# Tuning a minibinder against a polysaccharide deacetylase

The target was a polysaccharide deacetylase family protein from Streptomycetaceae.

Target sequence: MVTAAESRPVYELDAGRKVVAITVDDGPDPRYTPAVLALLDQYGIRACFFLIGENANAHPDLVREVAAHGHHIANHSWSHPDLSGLSAAKVRDELGRTSELLGRLTGRAPTWFRAPGGGWSPTVLKVGAELGMRPMAWSVDPQDWATPGTDVITKRLEKELRPGAIVLTHDGGGDRSQTVAALKAFLPMLIDSGYRFTAPPG

Starting minibinder: MTEEEIKALKEKEARELLDLMDEKFAPGNELGERLARNLKFLLYNAGDNYAEKLEIVREMMEIVKASPSER

Predicted complex (target, then binder):
Amino acid sequence: MVTAAESRPVYELDAGRKVVAITVDDGPDPRYTPAVLALLDQYGIRACFFLIGENANAHPDLVREVAAHGHHIANHSWSHPDLSGLSAAKVRDELGRTSELLGRLTGRAPTWFRAPGGGWSPTVLKVGAELGMRPMAWSVDPQDWATPGTDVITKRLEKELRPGAIVLTHDGGGDRSQTVAALKAFLPMLIDSGYRFTAPPG
Amino acid sequence: MTEEEIKALKEKEARELLDLMDEKFAPGNELGERLARNLKFLLYNAGDNYAEKLEIVREMMEIVKASPSER
């Protein structure tokens, strides 16, 4: 059961520890998800993947691969709409269908969701809680979704990194070659700086 | 212009818009946050109506240009 306190979006982990959560939105995408998985595996990092139901339905083997690497599988809605403007019934359909599919593919229902674009509303939070999920936001956004250049993404990640950060990245929803390239630089820097990687609980 | 050229222009002008928003708005500014979210949805790879998307980016640019700077 998700409690009232657990129904508020989580923006940061415990900032008193040198920990970071790497989170990856909008997959699976056969162009990019395999490369992200390989990088995470190379450094022994577990991350949280917020998967879109339509993409998971199109690429069930990639969903299974993400799970097989030990990553957390979380819900990013079915079609990536702005949930904050939708009725409760539409929100329940978007999140519920996705949780059902991800649970079937992996053997575990998701316990975390992220509203596309950070589109939180009281309705979104209530429906997510009724479906047994906690809402995860982010505290570091390199804006890789705007394809500003690999170096810009990398510099934003380095500048904004801090203990307890929840880092937003993407492996779908557009051209993510810059994101993959930026992670090649960023992940070893995190390790060299002594950060531990925490998947969210659940 | 070709569809590929329109797509490239949309992406370029969206980056210019983000840069201007970063210049004008402090973090947490309500208009800046709302525009960034709308731009993220606009750039999400769902469909190929690039000319319509480019026009919306240009409309958003005019809103930002007309807004007072916090910096």
């Amino acid at each position: 059961m998700v409690t009232a306190a657990e129904s508020r979006p989580v923006y940061e982990l415990d900032a008193g520890r040198k920990v970071v959560a790497i989170t990856v939105d909008d997959g699976p995408d056969p162009r990019y998800t395999p490369a992200v998985l390989a990088l995470l595996d190379q450094y022994g990092i577990r991350a949280c993947f917020f998967l879109i139901g339509e993409n998971a339905n199109a690429h069930p083997d990639l969903v299974r691969e993400v799970a097989a690497h030990g990553h957390h599988i979380a819900n990013h809605s079915w079609s990536h709409p702005d949930l904050s403007g939708l009725s409760a019934a539409k929100v329940r359909d978007e999140l519920g269908r996705t949780s059902e599919l991800l649970g079937r593919l992996t053997g575990r229902a998701p316990t975390w969701f992220r509203a596309p674009g950070g589109g939180w509303s009281p309705t979104v939070l209530k429906v997510g809680a009724e479906l047994g999920m906690r809402p995860m936001a982010w505290s570091v956004d390199p804006q890789d979704w705007a394809t500003p250049g690999t170096d810009v993404i990398t510099k934003r990640l380095e500048k904004e990194l801090r203990p307890g950060a929840i880092v937003l990245t993407h492996d779908g929803g557009g051209d993510r070659s810059q994101t993959v390239a930026a992670l090649k630089a960023f992940l070893p820097m995190l390790i060299d700086s002594g950060y531990r990687f925490t998947a969210p609980p659940g | 212009m070709t569809e590929e050229e329109i797509k490239a222009l949309k992406e370029k002008e969206a980056r210019e818009l983000l840069d201007l928003m970063d210049e004008k708005f402090a973090p947490g500014n309500e208009l800046g946050e709302r525009l960034a979210r709308n731009l993220k949805f606009l750039l999400y790879n769902a469909g190929d109506n690039y000319a319509e998307k480019l026009e919306i980016v240009r409309e958003m640019m005019e809103i930002v240009k007309a807004s007072p700077s916090e910096r």

Every structure and outcome below was computed, and none was measured in an experiment.

## 1. Lys40Pro

Lys40Pro, in the binder's second helix, was strongly favored by the calculation over the starting design. Lysine had rested against target Trp145 and His170 and hydrogen-bonded to the histidine, whereas proline kept only Trp145.

The binder also shifted, giving up several second-helix contacts. In its first helix, Lys7 gained a salt bridge to target Asp175, and Lys10 gained hydrogen bonds to target Ala146 and Thr147. The benefit may have come from this repositioning more than from proline itself. The mutant became the template, the running best on which further swaps were made and judged.

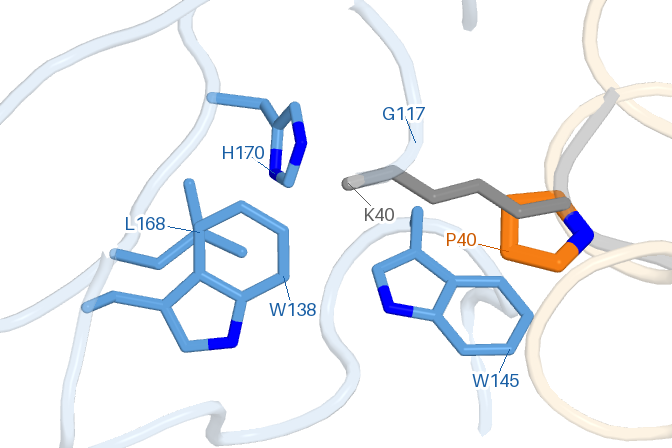
Lys40Pro near target Trp145 and His170, with the old side chain gray, the new one orange and target residues blue. Throughout, dashed lines are the polar contacts of just the one model drawn; the text goes by what most predictions agree on, which may be fewer bonds.

## 2. Glu11Thr

The first-helix swap Glu11Thr was heavily disfavored. Glutamate had lain against target Pro148 and Gly149 and hydrogen-bonded to Gln178. The shorter threonine may have lacked that reach, but the mutant could not be placed reliably, leaving the cause uncertain. The template stood.

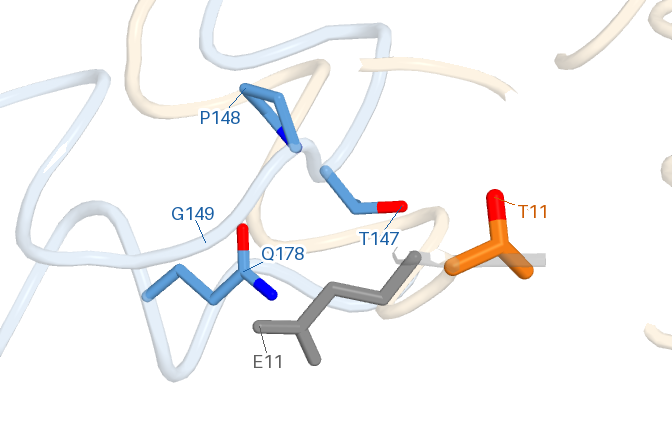
Glu11Thr laid onto the template's pose, near target Pro148, Gly149 and Gln178.

## 3. Lys10His

Next door, Lys10His was favored by the calculation and joined the template. Like lysine, histidine hydrogen-bonded to target Thr147 and the Ala146 backbone. Elsewhere, binder Asp48 gained a hydrogen bond to the target's Asp175 backbone and binder Lys53 gained one to Thr147, while binder Arg15 lost its bond to the target's Pro148 backbone. A compact ring may have served this loop with less flexibility than lysine's long chain.

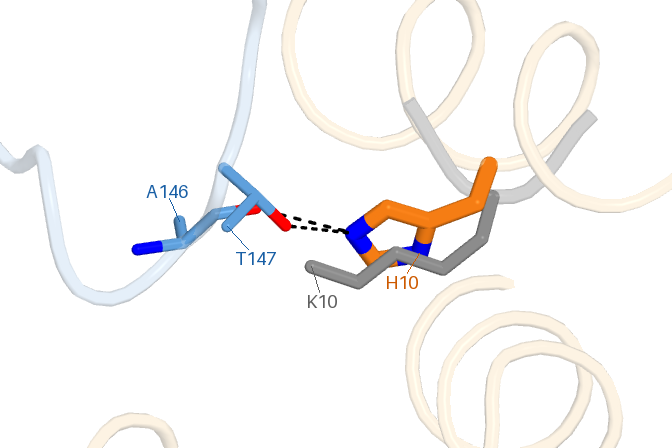
Lys10His beside target Ala146 and Thr147.

## 4. Glu33Phe

Glu33Phe, in the second helix, made little difference and was not kept. Neither side chain touched the target consistently, which probably explains why trading a charge for an aromatic ring mattered so little. A new hydrogen bond from binder Arg37 to target Ser84 brought no evident advantage.

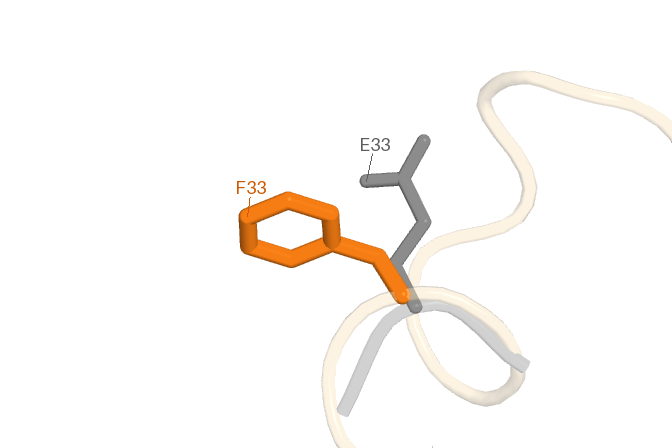
Glu33Phe, with no target residue close enough to be drawn.

## 5. Arg15Ala, Arg37Gln and Pro40Gln

Arg15Ala in the first helix came with Arg37Gln and Pro40Gln in the second, and the calculation favored the combination. Binder Arg15 had leaned on target Val152, while alanine only grazed it and Pro148. Binder Gln37 gave up arginine's salt bridge to target Asp82 but kept the hydrogen bond to the Gly117 backbone, which needs no charge. Binder Gln40 sat against target Trp145, as proline had, and binder Glu11 slipped off target Pro148.

These contacts did not explain the gain, and no single swap could take the credit. All three entered the template.

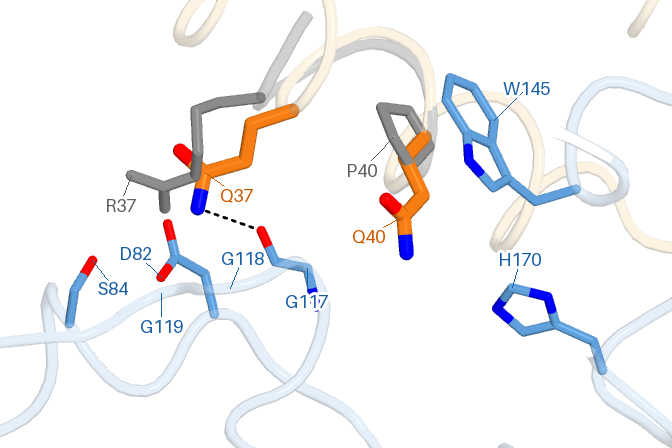
Arg37Gln and Pro40Gln among target Asp82, Gly117, Trp145 and His170.

## 6. Tyr44His, Asp48Glu and Tyr50Arg

Together, Tyr44His in the second helix, Asp48Glu in the following loop and Tyr50Arg in the third helix were strongly disfavored. In the template, Tyr44 nestled against target Ile52, His80 and Gly173. Binder Asp48 paired with target Arg31 and bonded to the Asp175 backbone, while binder Tyr50 touched and hydrogen-bonded to that same aspartate.

The mutant had no dependable bound structure and was dropped. Histidine may have underfilled the space of Tyr44, though the swaps' effects could not be separated.

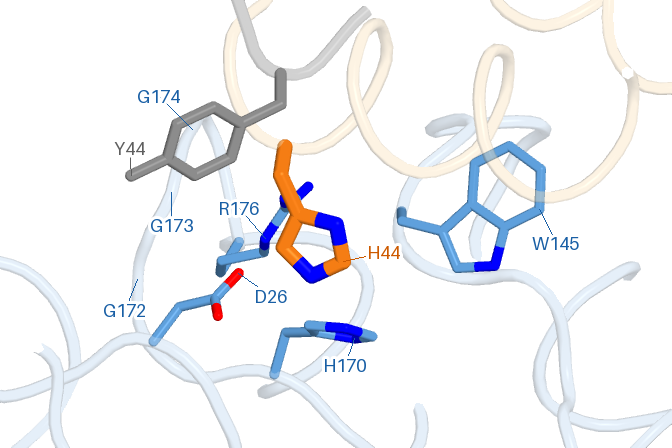
Tyr44His laid onto the template's pose, near target Asp26, His170 and Gly173.

## 7. Leu39Val

Leu39Val, in the second helix, was sharply disfavored by the calculation. Leucine had pressed against target Trp145, and with valine the binder's position became uncertain. Valine is shorter, branches near the backbone and suits helices less well, so it may have missed the tryptophan or unsettled the helix. Leucine stayed.

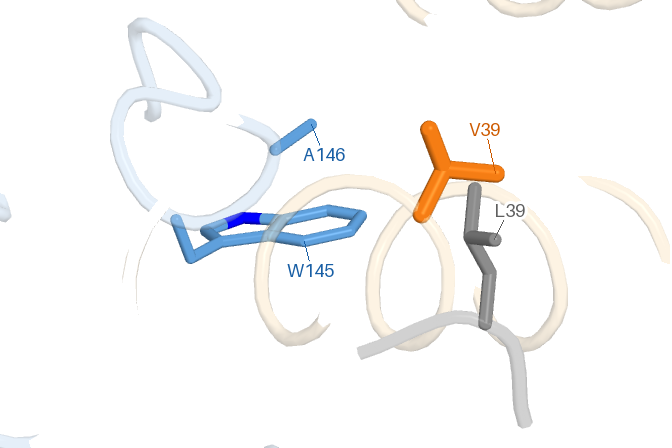
Leu39Val laid onto the template's pose, beside target Trp145 and Ala146.

## 8. Ala14Asn

With Ala14Asn in the first helix, the mutant was disfavored, and the template kept alanine. Its methyl group had fitted against target Pro148, whereas asparagine touched target Ala146 and hydrogen-bonded to its backbone.

Binder Glu11 and Ala15 picked up contacts with that loop, but binder His10 lost both its hydrogen bonds and binder Asp48 lost its bond to target Asp175. The larger side chain seems to have competed with His10, making a new bond at the expense of existing ones.

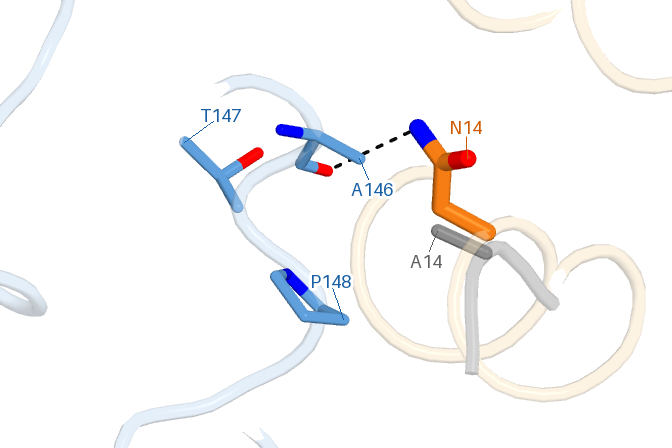
Ala14Asn beside target Ala146, Thr147 and Pro148.

## 9. Tyr50Trp

The third-helix swap Tyr50Trp was neither favored nor disfavored. Tryptophan still lay against target Asp175 and also reached Thr147, but lacked tyrosine's hydrogen bond. Binder Asp48 and Lys53 lost hydrogen bonds too, while binder Glu11 settled onto target Pro148 and Gly149. Added packing may have offset the losses, or those bonds may have mattered little. The template was unchanged.

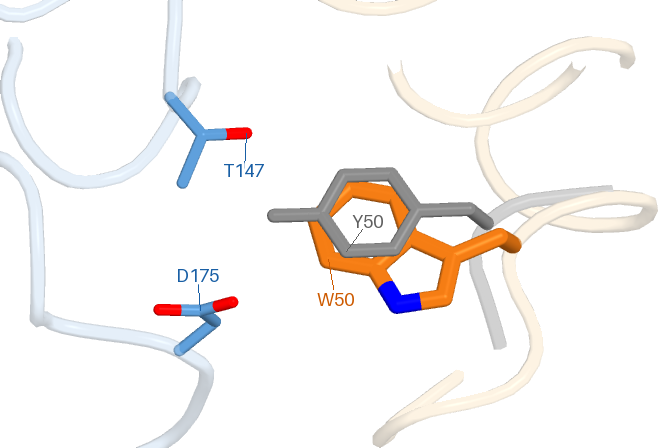
Tyr50Trp next to target Thr147 and Asp175.

## 10. Ala36Gln, Gln40Leu and Leu43Phe

Ala36Gln, Gln40Leu and Leu43Phe, all in the second helix, came out about level with the template and were not adopted. Where alanine had only brushed target Trp145, Gln36 lay against it and hydrogen-bonded to target Gln143. Binder Leu40 kept the Trp145 contact and added target Gly117, while binder Phe43 covered target Trp145 and Ala146 as leucine had. Binder Glu11 gained packing as well. The area around the tryptophan apparently accepted extra bulk without rewarding it.

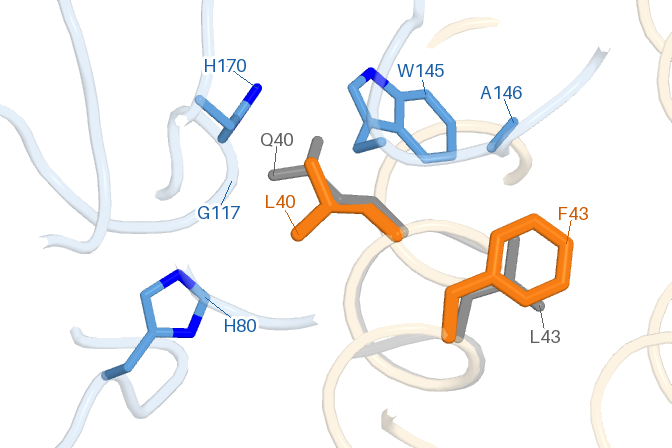
Gln40Leu and Leu43Phe near target Gly117, Trp145 and Ala146.

## 11. Glu11Thr

Glu11Thr returned on the updated template, and the calculation was essentially indifferent. Threonine touched target Pro148 instead of making glutamate's hydrogen bond to target Gln178. The contrast with mutant 2 suggests that context mattered: Glu11 had already lost its packing on Pro148, so there was perhaps less to lose. Glutamate was retained.

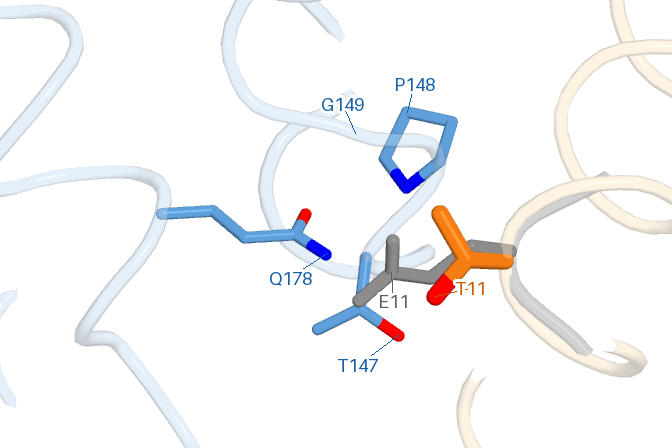
Glu11Thr near target Pro148, Gly149 and Gln178.

## 12. Tyr44Asn

Tyr44Asn, in the second helix, was disfavored by a wide margin and left behind. No trustworthy placement emerged. A small polar amide probably could not replace the broad ring that had spanned target Ile52, His80 and Gly173. Unlike mutant 6, this one isolated the cost of replacing the tyrosine.

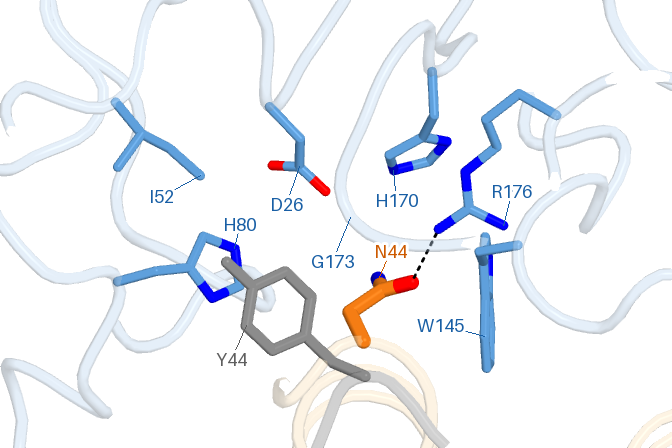
Tyr44Asn among target Ile52, His80 and Gly173.

## 13. Tyr50Asn

In the third helix, Tyr50Asn left the prediction about where it was and was not carried forward. Asparagine made no lasting contact, giving up tyrosine's packing and hydrogen bond with target Asp175. Binder Asp48 and Lys53 again lost their hydrogen bonds. With both a larger and a smaller residue tolerated, this patch appeared to contribute little.

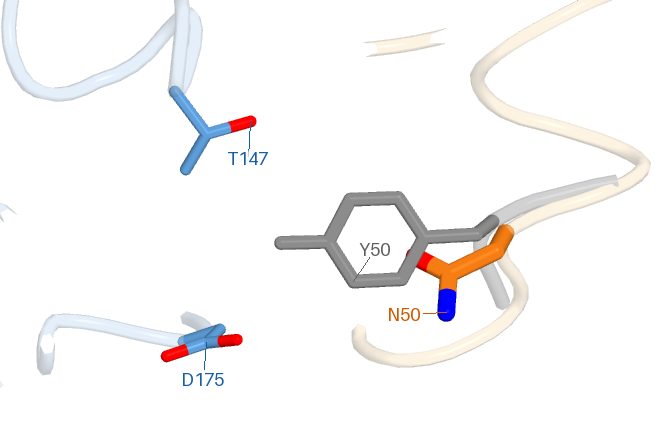
Tyr50Asn with target Thr147 and Asp175.

## 14. Glu11Ser, Ala36Asp and Gln40Tyr

Combining Glu11Ser in the first helix with Ala36Asp and Gln40Tyr in the second gave a mutant that the calculation strongly disfavored. Binder Glu11 had bonded to target Gln178, while binder Ala36 skimmed target Trp145 and binder Gln40 rested on it. A charge and a bulky ring may have fitted poorly beside the tryptophan, but without a credible bound model no single swap could be blamed. The template stood.

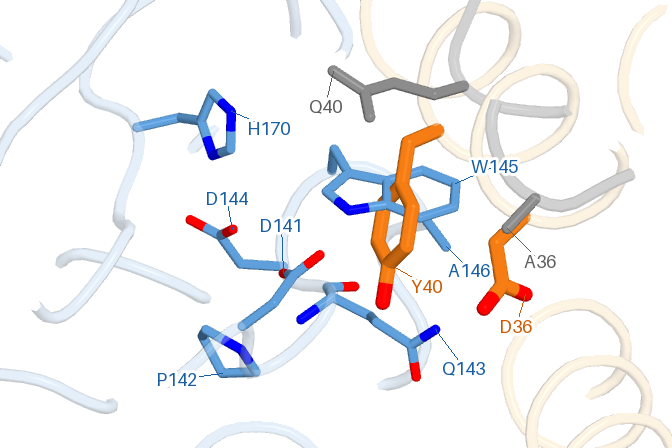
Gln40Tyr and Ala36Asp laid onto the template's pose, near target Gln143, Asp144 and Trp145.

## 15. His10Asp, Ala14Pro and Ala36Gln

His10Asp and Ala14Pro in the first helix, with Ala36Gln in the second, were heavily disfavored and discarded. Aspartate lost histidine's hydrogen bonds to target Ala146 and Thr147, scarcely reaching the latter. Proline touched target Ala146 instead of Pro148, and it can distort a helix. Binder Gln36 made the same contacts as in the neutral mutant 10, so the first-helix swaps were the likelier cause, though neither was tested alone.

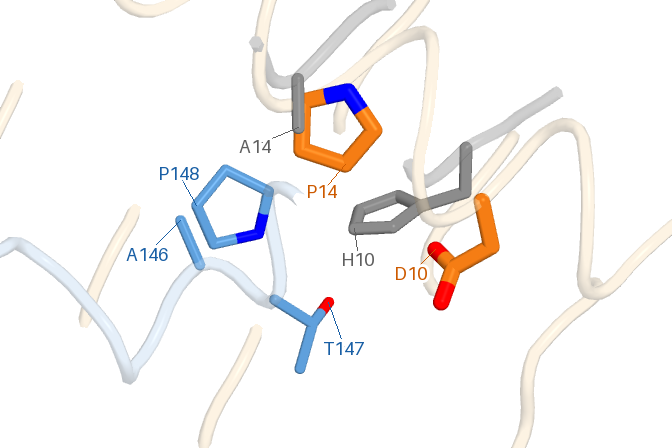
Ala14Pro and His10Asp beside target Ala146, Thr147 and Pro148.

## What this target wants from a binder

The best design was mutant 5, which the calculation strongly favored over the start. Its net changes were Lys10His, Arg15Ala, Arg37Gln and Lys40Gln.

Final minibinder: MTEEEIKALHEKEAAELLDLMDEKFAPGNELGERLAQNLQFLLYNAGDNYAEKLEIVREMMEIVKASPSER

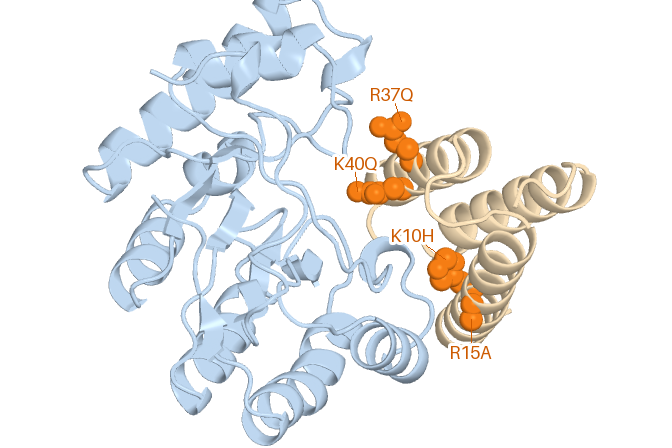
The final complex, with the target pale blue, the binder pale orange and side chains that differ from the start as orange spheres.

The predictions favored hydrophobic packing from the binder's second helix: a large aromatic, Tyr44, against target Ile52, His80 and Gly173, and Leu39 on target Trp145, accompanied by a hydrophobic residue at binder position 43. Binder Phe41 covered the target loops around His80 and Pro116, and binder Asp19 and Asp22 paired with target Arg156, though these three were never varied. At binder position 40, uncharged proline, glutamine and leucine all appeared in designs that fared well.

Along the target loop from Ala146 to Pro148, the predictions favored a hydrogen-bonding histidine at binder position 10 and a small alanine at 14. Binder positions 33 and 50 were forgiving, while 11 depended on context. The calculations argued against shrinking binder Leu39 or Tyr44, crowding position 14 or keeping lysine at 40. Less certainly, since the evidence came from combined swaps, they also discouraged aspartate at 10 or 36 and tyrosine at 40.